Substitutions in a minibinder against GreA

The target was the bacterial transcription elongation factor GreA: MNGHKKIQVTKEGLDSIKDELDILIEVKRPKVVERLSNARTQGDLAENSDYHNAKDELEFLDGRIAELEDVLKNSEVLSQGSNGGGISVGTKVTLKTNGQKHIFHIVGEWEADPIQKKISHTSPLGHALIGKRVGEKVEVEAPVGKVIYEILSIE

The starting design was a 65-residue minibinder: SEPLSYFEMIQLKKFKEKLEELIEAGYDPEDVLQMLLHKIHIGFPPEMGRKIAEELEKFYKKLVQ

A model of the two together, with the target as the first chain:
């Protein structure tokens, strides 16, 4: 159907997107455009790699800008309402599996950064955790089989 | 199934760099790959994670060849 679903972000995530967008539009893009203009007017073989690098960077910047603008247009700010009802977007959780503790921050899709322990609320683990409470266990299917996480703390 | 969004490309770059970093630090390449694939699987939305994992595996095969 026409399922243009709103993209859920935290307040901090939305502000971060706005800041990135401002930097891309006001700072980075003009610098790349200037580099392109300079390279084109010189026409030097030594400038060919710089021209191609600038052209590629501009394409990437414009794509990133369009993506961020689309996120802002279709986003909905999630309140950090960690009521006694459990884990929600914006929650910091401590999990236990196989004797090891893991700390994750539950974030929106555009804030996901698993290397930095930020997992999307729509990921397999994030989705399983939404609404859960301390002491509960969640099961997540992984390539090697099902993994069970126990919720130790919620902040 | 082949095109990555710009966000996905940025994240893939981070995983490629971490893979190279840990292999260069002396960790077993297969162990590093599996750890990173796990992080991708549990942390991203399923479709996004699948695309990033596939590209990381392609990169890994070329890296260890």
């Amino acid at each position: 159907m026409n399922g243009h679903k709103k993209i859920q972000v935290t307040k901090e995530g939305l502000d971060s997107i706005k800041d990135e967008l401002d930097i891309l539009i006001e700072v980075k893009r003009p610098k790349v455009v200037e580099r392109l203009s300079n390279a084109r007017t010189q026409g030097d073989l030594a400038e060919n790699s710089d021209y191609h690098n600038a052209k590629d960077e501009l394409e990437f910047l414009d794509g990133r800008i369009a993506e961020l603008e689309d996120v802002l247009k279709n986003s909905e700010v999630l309140s950090q309402g960690s009521n006694g009802g459990g884990i929600s977007v914006g929650t910091k959780v401590t999990l236990k599996t196989n004797g090891q503790k893991h700390i994750f921050h539950i974030v929106g899709e555009w804030e996901a950064d698993p290397i930095q322990k930020k997992i999307s609320h729509t990921s397999p683990l994030g989705h399983a955790l939404i609404g859960k409470r301390v002491g509960e266990k969640v099961e997540v299917e992984a390539p090697v089989g099902k993994v069970i996480y126990e919720i130790l703390s919620i902040e | 199934s082949e095109p990555l969004s710009y966000f996905e490309m940025i994240q893939l770059k981070k995983f490629k760099e971490k893979l190279e970093e840990l292999i260069e630090a002396g960790y077993d390449p297969e162990d590093v790959l599996q750890m990173l694939l796990h992080k991708i699987h549990i942390g991203f939305p399923p479709e996004m994670g699948r695309k990033i994992a596939e590209e990381l595996e392609k990169f890994y095969k070329k890296l260890v060849q």

All structures and binding effects described here are computed predictions, and confirming them would take experiments.

The first design carried Lys14→Leu/Phe15→His in the binder's first helix and was predicted to be beneficial. Lys14 had formed a salt bridge with the target's Asp113, whereas leucine only grazed the target's Ile115. Phe15 had rested against the target's Pro114 and Ile115, and the smaller, more polar histidine kept only Ile115. Binder Phe7 also lost touch with the target's Ala112. These losses did not explain the gain, and neither substitution could be credited alone. Both were carried forward as the running best.

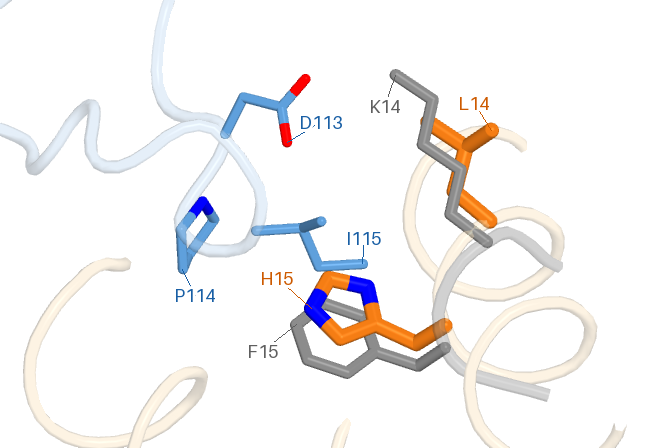
Lys14→Leu/Phe15→His beside Asp113, Pro114 and Ile115, with old side chains in gray, new ones in orange and target residues in blue. Here and below, any dashes link polar atoms that lie close in one sampled model; the description keeps to bonds found in a majority of the models.

Gly43→Glu, in the binder's second helix, was predicted to be strongly deleterious. Glycine had made a backbone-to-backbone hydrogen bond with the target's Ser120. Glutamate kept that bond and pressed against the target's Phe104, Pro114 and Ile119, while binder His38 lost its hydrogen bond to the target's Tyr149. Although contacts were added here and elsewhere, fitting a charged side chain into this close, nonpolar space was probably costly.

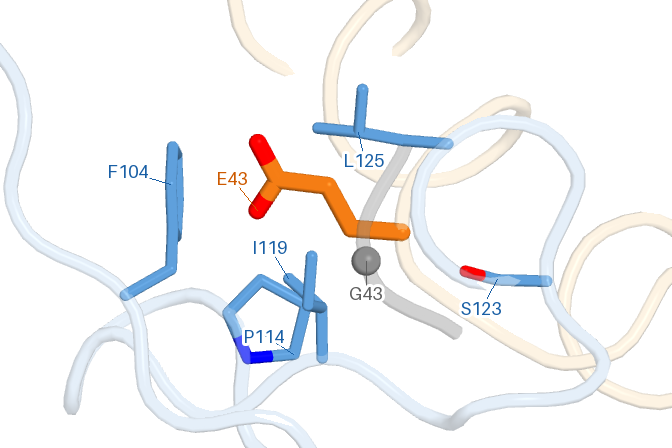
Gly43→Glu with the target's Phe104, Pro114 and Ile119.

The neighboring substitution Ile42→Leu was predicted to be neutral. Leucine preserved the backbone hydrogen bonds to the target's Ser123 and Leu125 and still leaned on Leu125, although it gave up isoleucine's contact with Phe104. The bond from binder His38 to the target's Tyr149 disappeared too. The position seemed to tolerate either aliphatic shape while its backbone bonds held. The running best kept isoleucine.

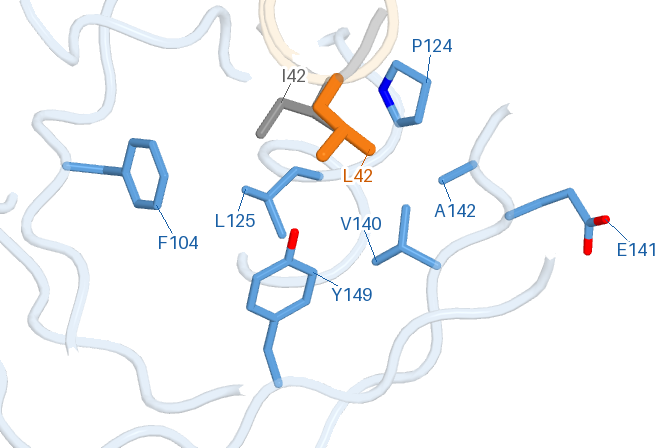
Ile42→Leu among the target's Phe104, Pro124 and Leu125.

For Met9→Arg/Pro46→Gly, in the first and third helices, the prediction was strongly deleterious. Met9 had lain against the target's Phe60, and Pro46 had brushed the target's Thr122 and Pro124. The variant could not be placed reliably, so its contacts were unknown. A charge in place of a hydrophobic contact, or a flexible glycine in place of a rigid proline, could have been responsible.

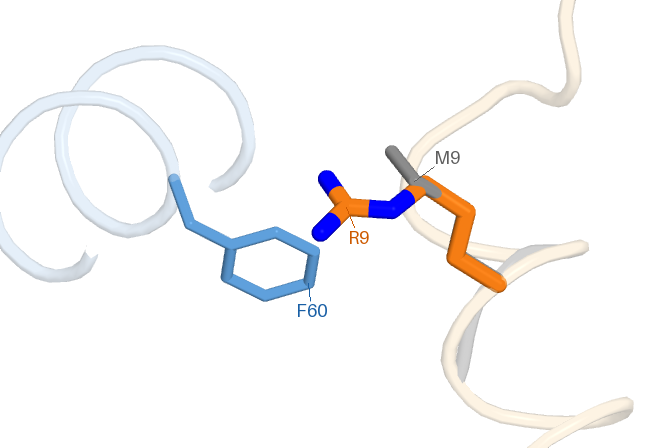
Met9→Arg near the target's Phe60, with the variant laid onto the earlier design's pose.

Ser5→Lys, in the loop before the first helix, was predicted to be deleterious. Serine had made light contact with the target's Glu67 and Trp110. Lysine only skimmed Glu67, forming no salt bridge despite the opposite charges, and no longer reached Trp110. A small residue may suit this spot better, though so minor a contact change explained little.

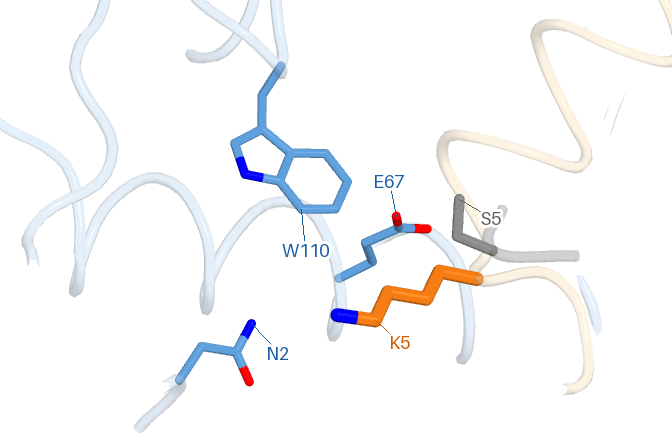
Ser5→Lys beside the target's Glu67 and Trp110.

The next design combined Leu14→Lys/Leu33→Phe and was predicted to be beneficial. Returning to lysine replaced a glancing contact with the target's Ile115 by the original salt bridge to Asp113, and binder Phe7 regained the target's Ala112. Position 33, in the second helix, had no consistent contact with the target as either residue. The recovered charge pair was a plausible cause, but an effect of Phe33 within the binder could not be excluded. This became the running best, differing from the start by His15 and Phe33.

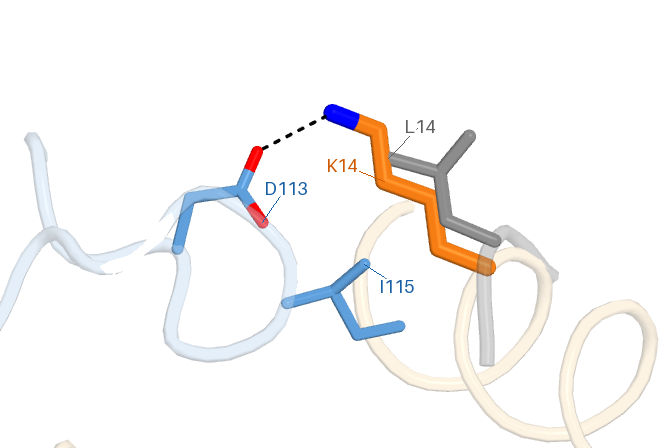
Leu14→Lys with the target's Asp113 and Ile115.

Adding a hydroxyl through Phe7→Tyr, in the first helix, was predicted to be strongly deleterious. Phe7 had nestled against the target's Trp110 and Ala112 while its backbone hydrogen-bonded to Glu67. Tyrosine kept Trp110 and bonded to the backbone of Ala112, but lost the Ala112 packing and the Glu67 bond. Binder Ser5 also left Trp110. The site appeared to fit phenylalanine closely, so that accommodating the hydroxyl may have shifted the helix.

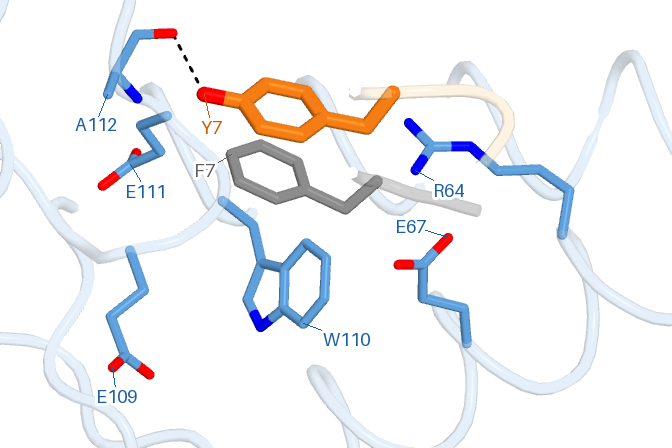
Phe7→Tyr amid the target's Glu67, Trp110 and Ala112.

His38→Phe/Gly43→Glu, both in the second helix, gave a strongly deleterious prediction. The model found no dependable placement for this design. His38 had hydrogen-bonded to the target's Tyr149, which a phenylalanine side chain cannot do, and Gly43 had bonded to the backbone of the target's Ser120. Because Glu43 had already fared badly alone, the result said little about Phe38.

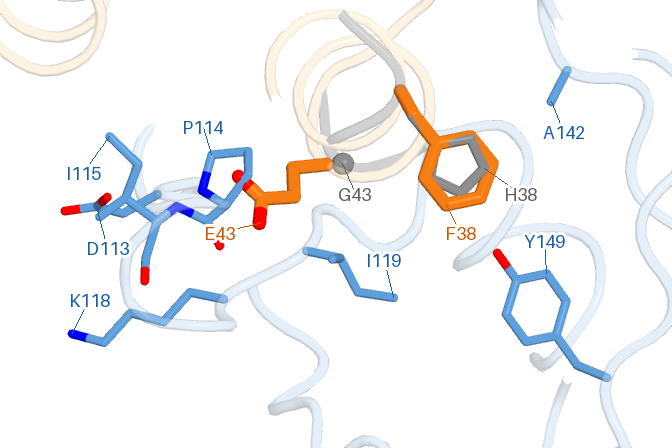
His38→Phe/Gly43→Glu near the target's Pro114, Ile119 and Tyr149, with the variant laid onto the earlier design's pose.

Phe7→Leu/Phe44→His was also predicted to be strongly deleterious, and its binding position was uncertain. Phe7 had contacted the target's Glu67, Trp110 and Ala112, while Phe44, in the loop after the second helix, had covered the target's Ala112 and Pro114. Shrinking one side chain and making the other polar probably weakened the hydrophobic cover around Ala112, though their shares could not be separated.

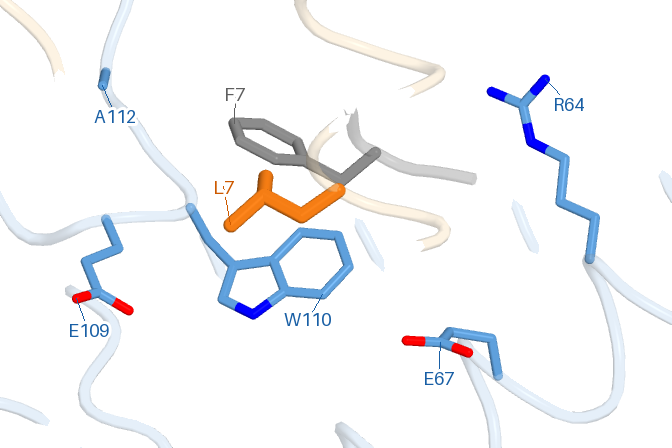
Phe7→Leu with the target's Glu67, Trp110 and Ala112.

Lys39→Met, in the second helix, was predicted to be beneficial. Lysine had only grazed the target's Pro114, and in the starting design it had sat near the like-charged Lys117 of the target. Methionine settled against both Phe104 and Pro114, and binder Gln11 gained a hydrogen bond to the backbone of the target's Ala112. A flexible, uncharged side chain evidently suited this nonpolar patch better. Met39 was carried forward into the running best.

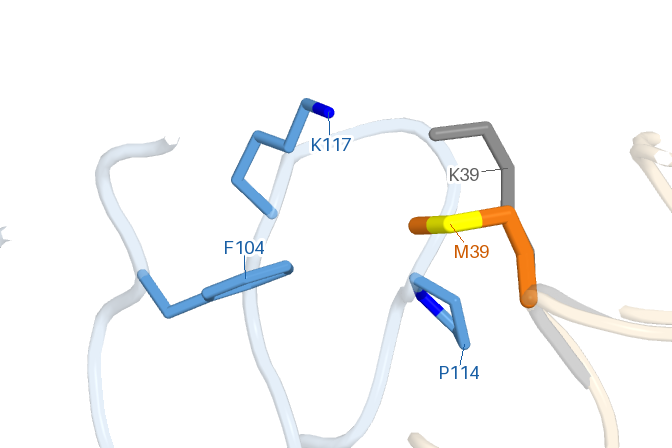
Lys39→Met beside the target's Phe104, Pro114 and Lys117.

The pair Ser5→Phe/Phe7→Tyr was predicted to be strongly deleterious. Phe5 lay more fully against the target's Glu67 and Trp110 than serine had, but Tyr7 again traded the Glu67 backbone bond and Ala112 packing for a bond to the Ala112 backbone. Binder Tyr6 lost contacts with the target's Gly63 and Glu67, and binder Ile10 lost the target's Phe60. The first helix seemed to have moved off the target's helix, and the added ring did not rescue Tyr7.

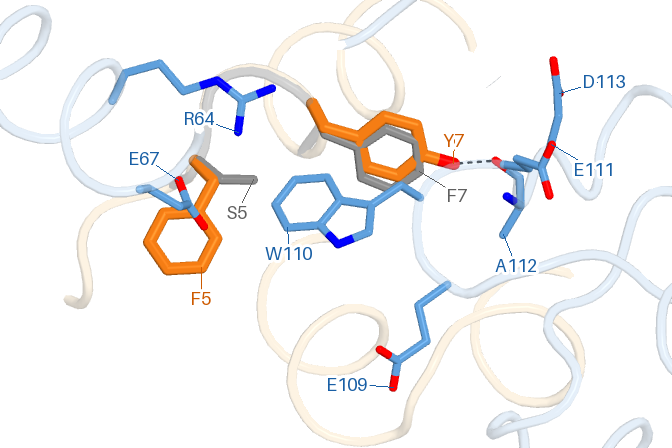
Ser5→Phe/Phe7→Tyr near the target's Glu67, Trp110 and Ala112, with the old binder laid onto the new pose.

On its own, Phe7→Ile was predicted to be strongly deleterious. Isoleucine retained the target's Trp110 but neither the Ala112 contact nor the backbone bond to Glu67, and binder Ile10 parted from the target's Arg64. Together with the tyrosine result, this suggested that neither hydrophobicity nor an aromatic ring was sufficient, and that phenylalanine's particular size and shape mattered.

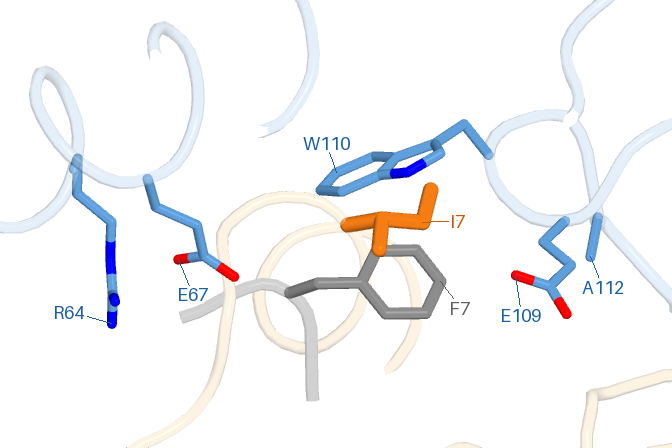
Phe7→Ile with the target's Arg64, Glu67, Trp110 and Ala112.

With Gly43→Asp/Pro46→Leu, the predicted effect was strongly deleterious. No trustworthy arrangement of the complex emerged, leaving unknown the fate of Gly43's bond to the target's Ser120 and of Pro46's slight contacts with its Thr122 and Pro124. Aspartate may have met the same difficulty as glutamate in a tight, nonpolar space, but losing the proline could also have contributed.

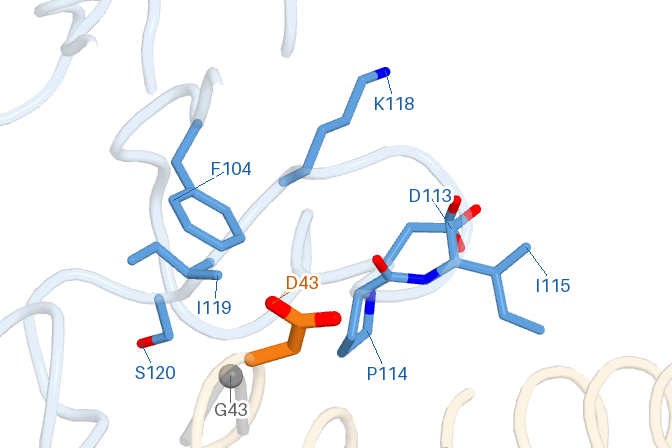
Gly43→Asp near the target's Phe104, Pro114, Ile119 and Ser120, with the variant laid onto the earlier design's pose.

His41→Ile/Phe44→Trp was predicted to be deleterious. His41, in the second helix, had lain against the target's Pro124, Ala142 and Pro143 and hydrogen-bonded to the backbone of Glu141. Isoleucine, with no polar side-chain atoms, kept only Pro143, which binder Leu37 now touched too. Trp44 preserved phenylalanine's contacts with the target's Ala112 and Pro114, although binder Gln11 lost its bond to Ala112. The losses at position 41 offered the simpler explanation, but tryptophan's bulk may have mattered as well.

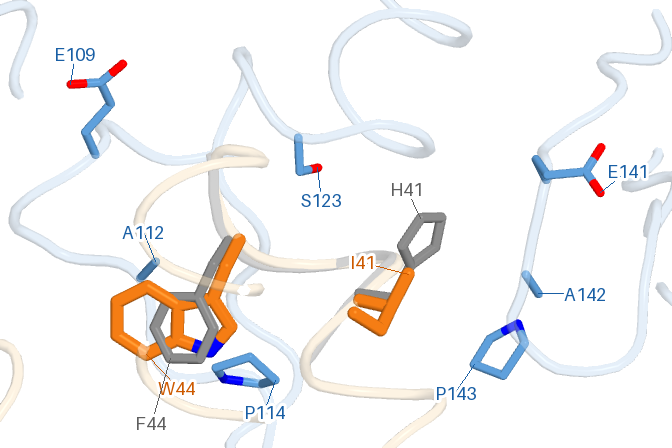
His41→Ile/Phe44→Trp with the target's Ala112, Pro114, Glu141, Ala142 and Pro143.

The design carrying Gly43→His/Phe44→Val was predicted to be strongly deleterious. Like glutamate, His43 kept the backbone bond to the target's Ser120 and pushed against Phe104, Pro114 and Ile119. The smaller Val44 held the target's Pro114 but lost Ala112. Binder His15 and Ile42 gained contacts, but Ile10 lost the target's Phe60 and Arg64, and His41 lost its Pro124. Bulk at position 43, even without a negative charge, may have unseated the binder, although Val44 was not tested separately.

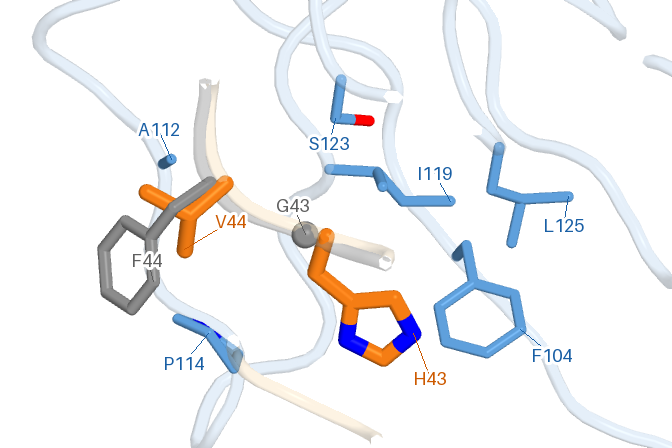
Gly43→His/Phe44→Val among the target's Phe104, Ala112, Pro114 and Ile119.

The prediction for Ser5→Asp was strongly deleterious. In place of serine's light contacts with the target's Glu67 and Trp110, aspartate put a negative charge near Glu67. Binder Tyr6 lost its backbone bond to Glu67, while Met9 and Ile10 lost the target's Phe60 and Arg64, respectively. Repulsion probably contributed, but since lysine had also been unfavorable, charge alone could not account for the preference for serine.

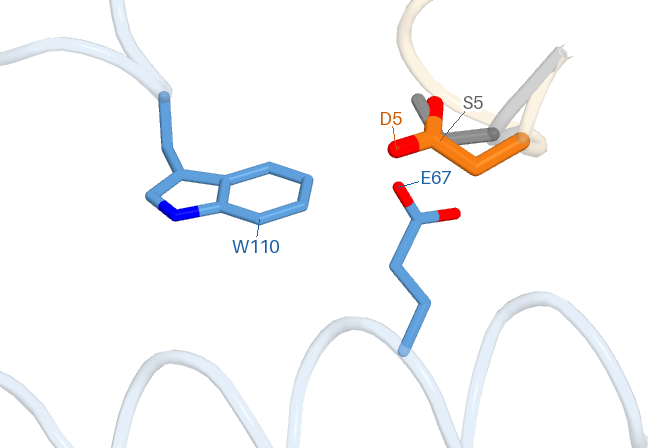
Ser5→Asp beside the target's Glu67 and Trp110.

Gln11→Phe/Met48→Ile, in the first and third helices, was predicted to be strongly deleterious. Gln11 had bonded to the backbone of the target's Ala112 and rested against Asp113. Phenylalanine instead contacted the target's Trp110, which Met48 had touched and the shorter Ile48 no longer held. Binder Tyr6 exchanged the target's Phe60 and Gly63 for Leu68, and Phe7 gained the target's Val71 but lost its Glu67 bond. This pattern suggested that the first helix had slid along the target.

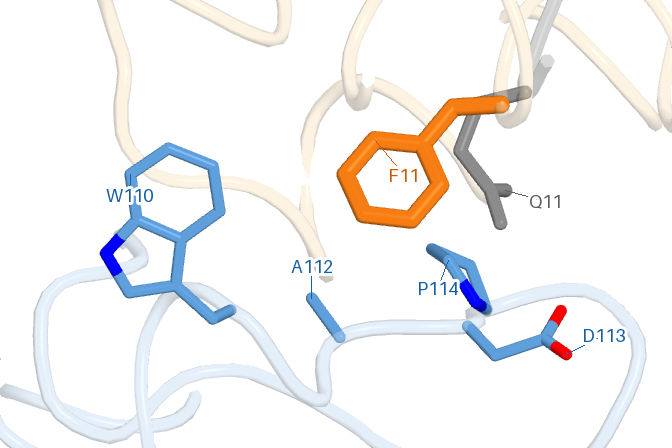
Gln11→Phe with the target's Trp110, Ala112 and Asp113.

Gln11→Phe/Met48→Gln was likewise predicted to be strongly deleterious. Here Phe11 lay against the target's Ala112 and Asp113 but could not supply glutamine's hydrogen bond, and the polar Gln48 only brushed the target's Glu109 and Trp110. Binder Phe7, His41 and Pro45 lost the target's Ala112, Pro124 and Glu109, respectively. Both Phe11 designs removed a hydrogen bond and loosened methionine's former contact with Trp110, so neither position could be singled out.

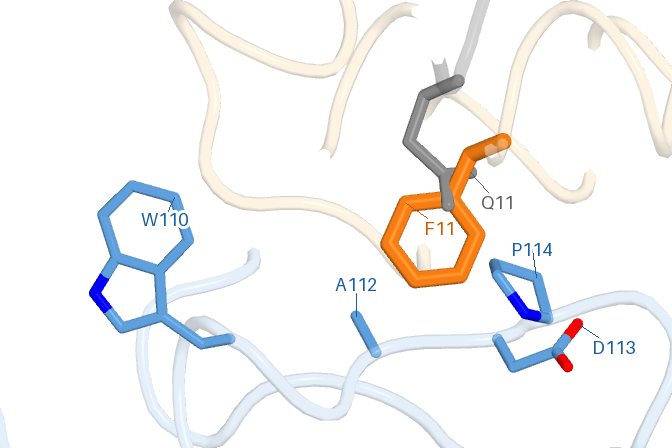
Gln11→Phe near the target's Ala112, Asp113 and Pro114.

The best design overall carried Phe15→His/Leu33→Phe/Lys39→Met. Together these substitutions were predicted to be strongly beneficial relative to the start, with a confidently modelled interface, though only Met39 had been tested alone.

Its sequence was: SEPLSYFEMIQLKKHKEKLEELIEAGYDPEDVFQMLLHMIHIGFPPEMGRKIAEELEKFYKKLVQ

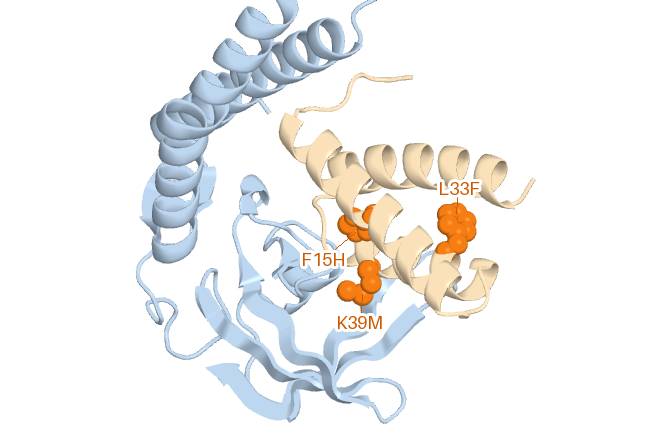
The final complex, with the target in pale blue, the binder in pale orange and side chains that differ from the start as orange spheres.

The predictions favored a binder whose first helix spanned the target's Phe60 to Glu67 and Trp110 to Ile115. Binder Tyr6, Met9 and Ile10 supplied hydrophobic packing around the target's Phe60, and position 7 called for phenylalanine against its Trp110 and Ala112. Polar partners appeared useful beside these, with binder Gln11 bonding to the target's Ala112 backbone and Lys14 pairing with its Asp113. Serine was preferred at position 5.

From the second helix onward, the predictions favored methionine over lysine at 39, facing the target's Phe104 and Pro114, and glycine at 43, bonded to its Ser120. Position 42 accepted isoleucine or leucine. With less certainty, because they were changed only in pairs, the results supported keeping hydrogen-bonding histidines at 38 and 41, phenylalanine at 44, proline at 46 and methionine at 48. The changes to avoid were acidic or bulky side chains at 43, either charge at 5 and replacements for Phe7. Added contacts were a poor guide to predicted binding when they came at the expense of existing hydrogen bonds and packing.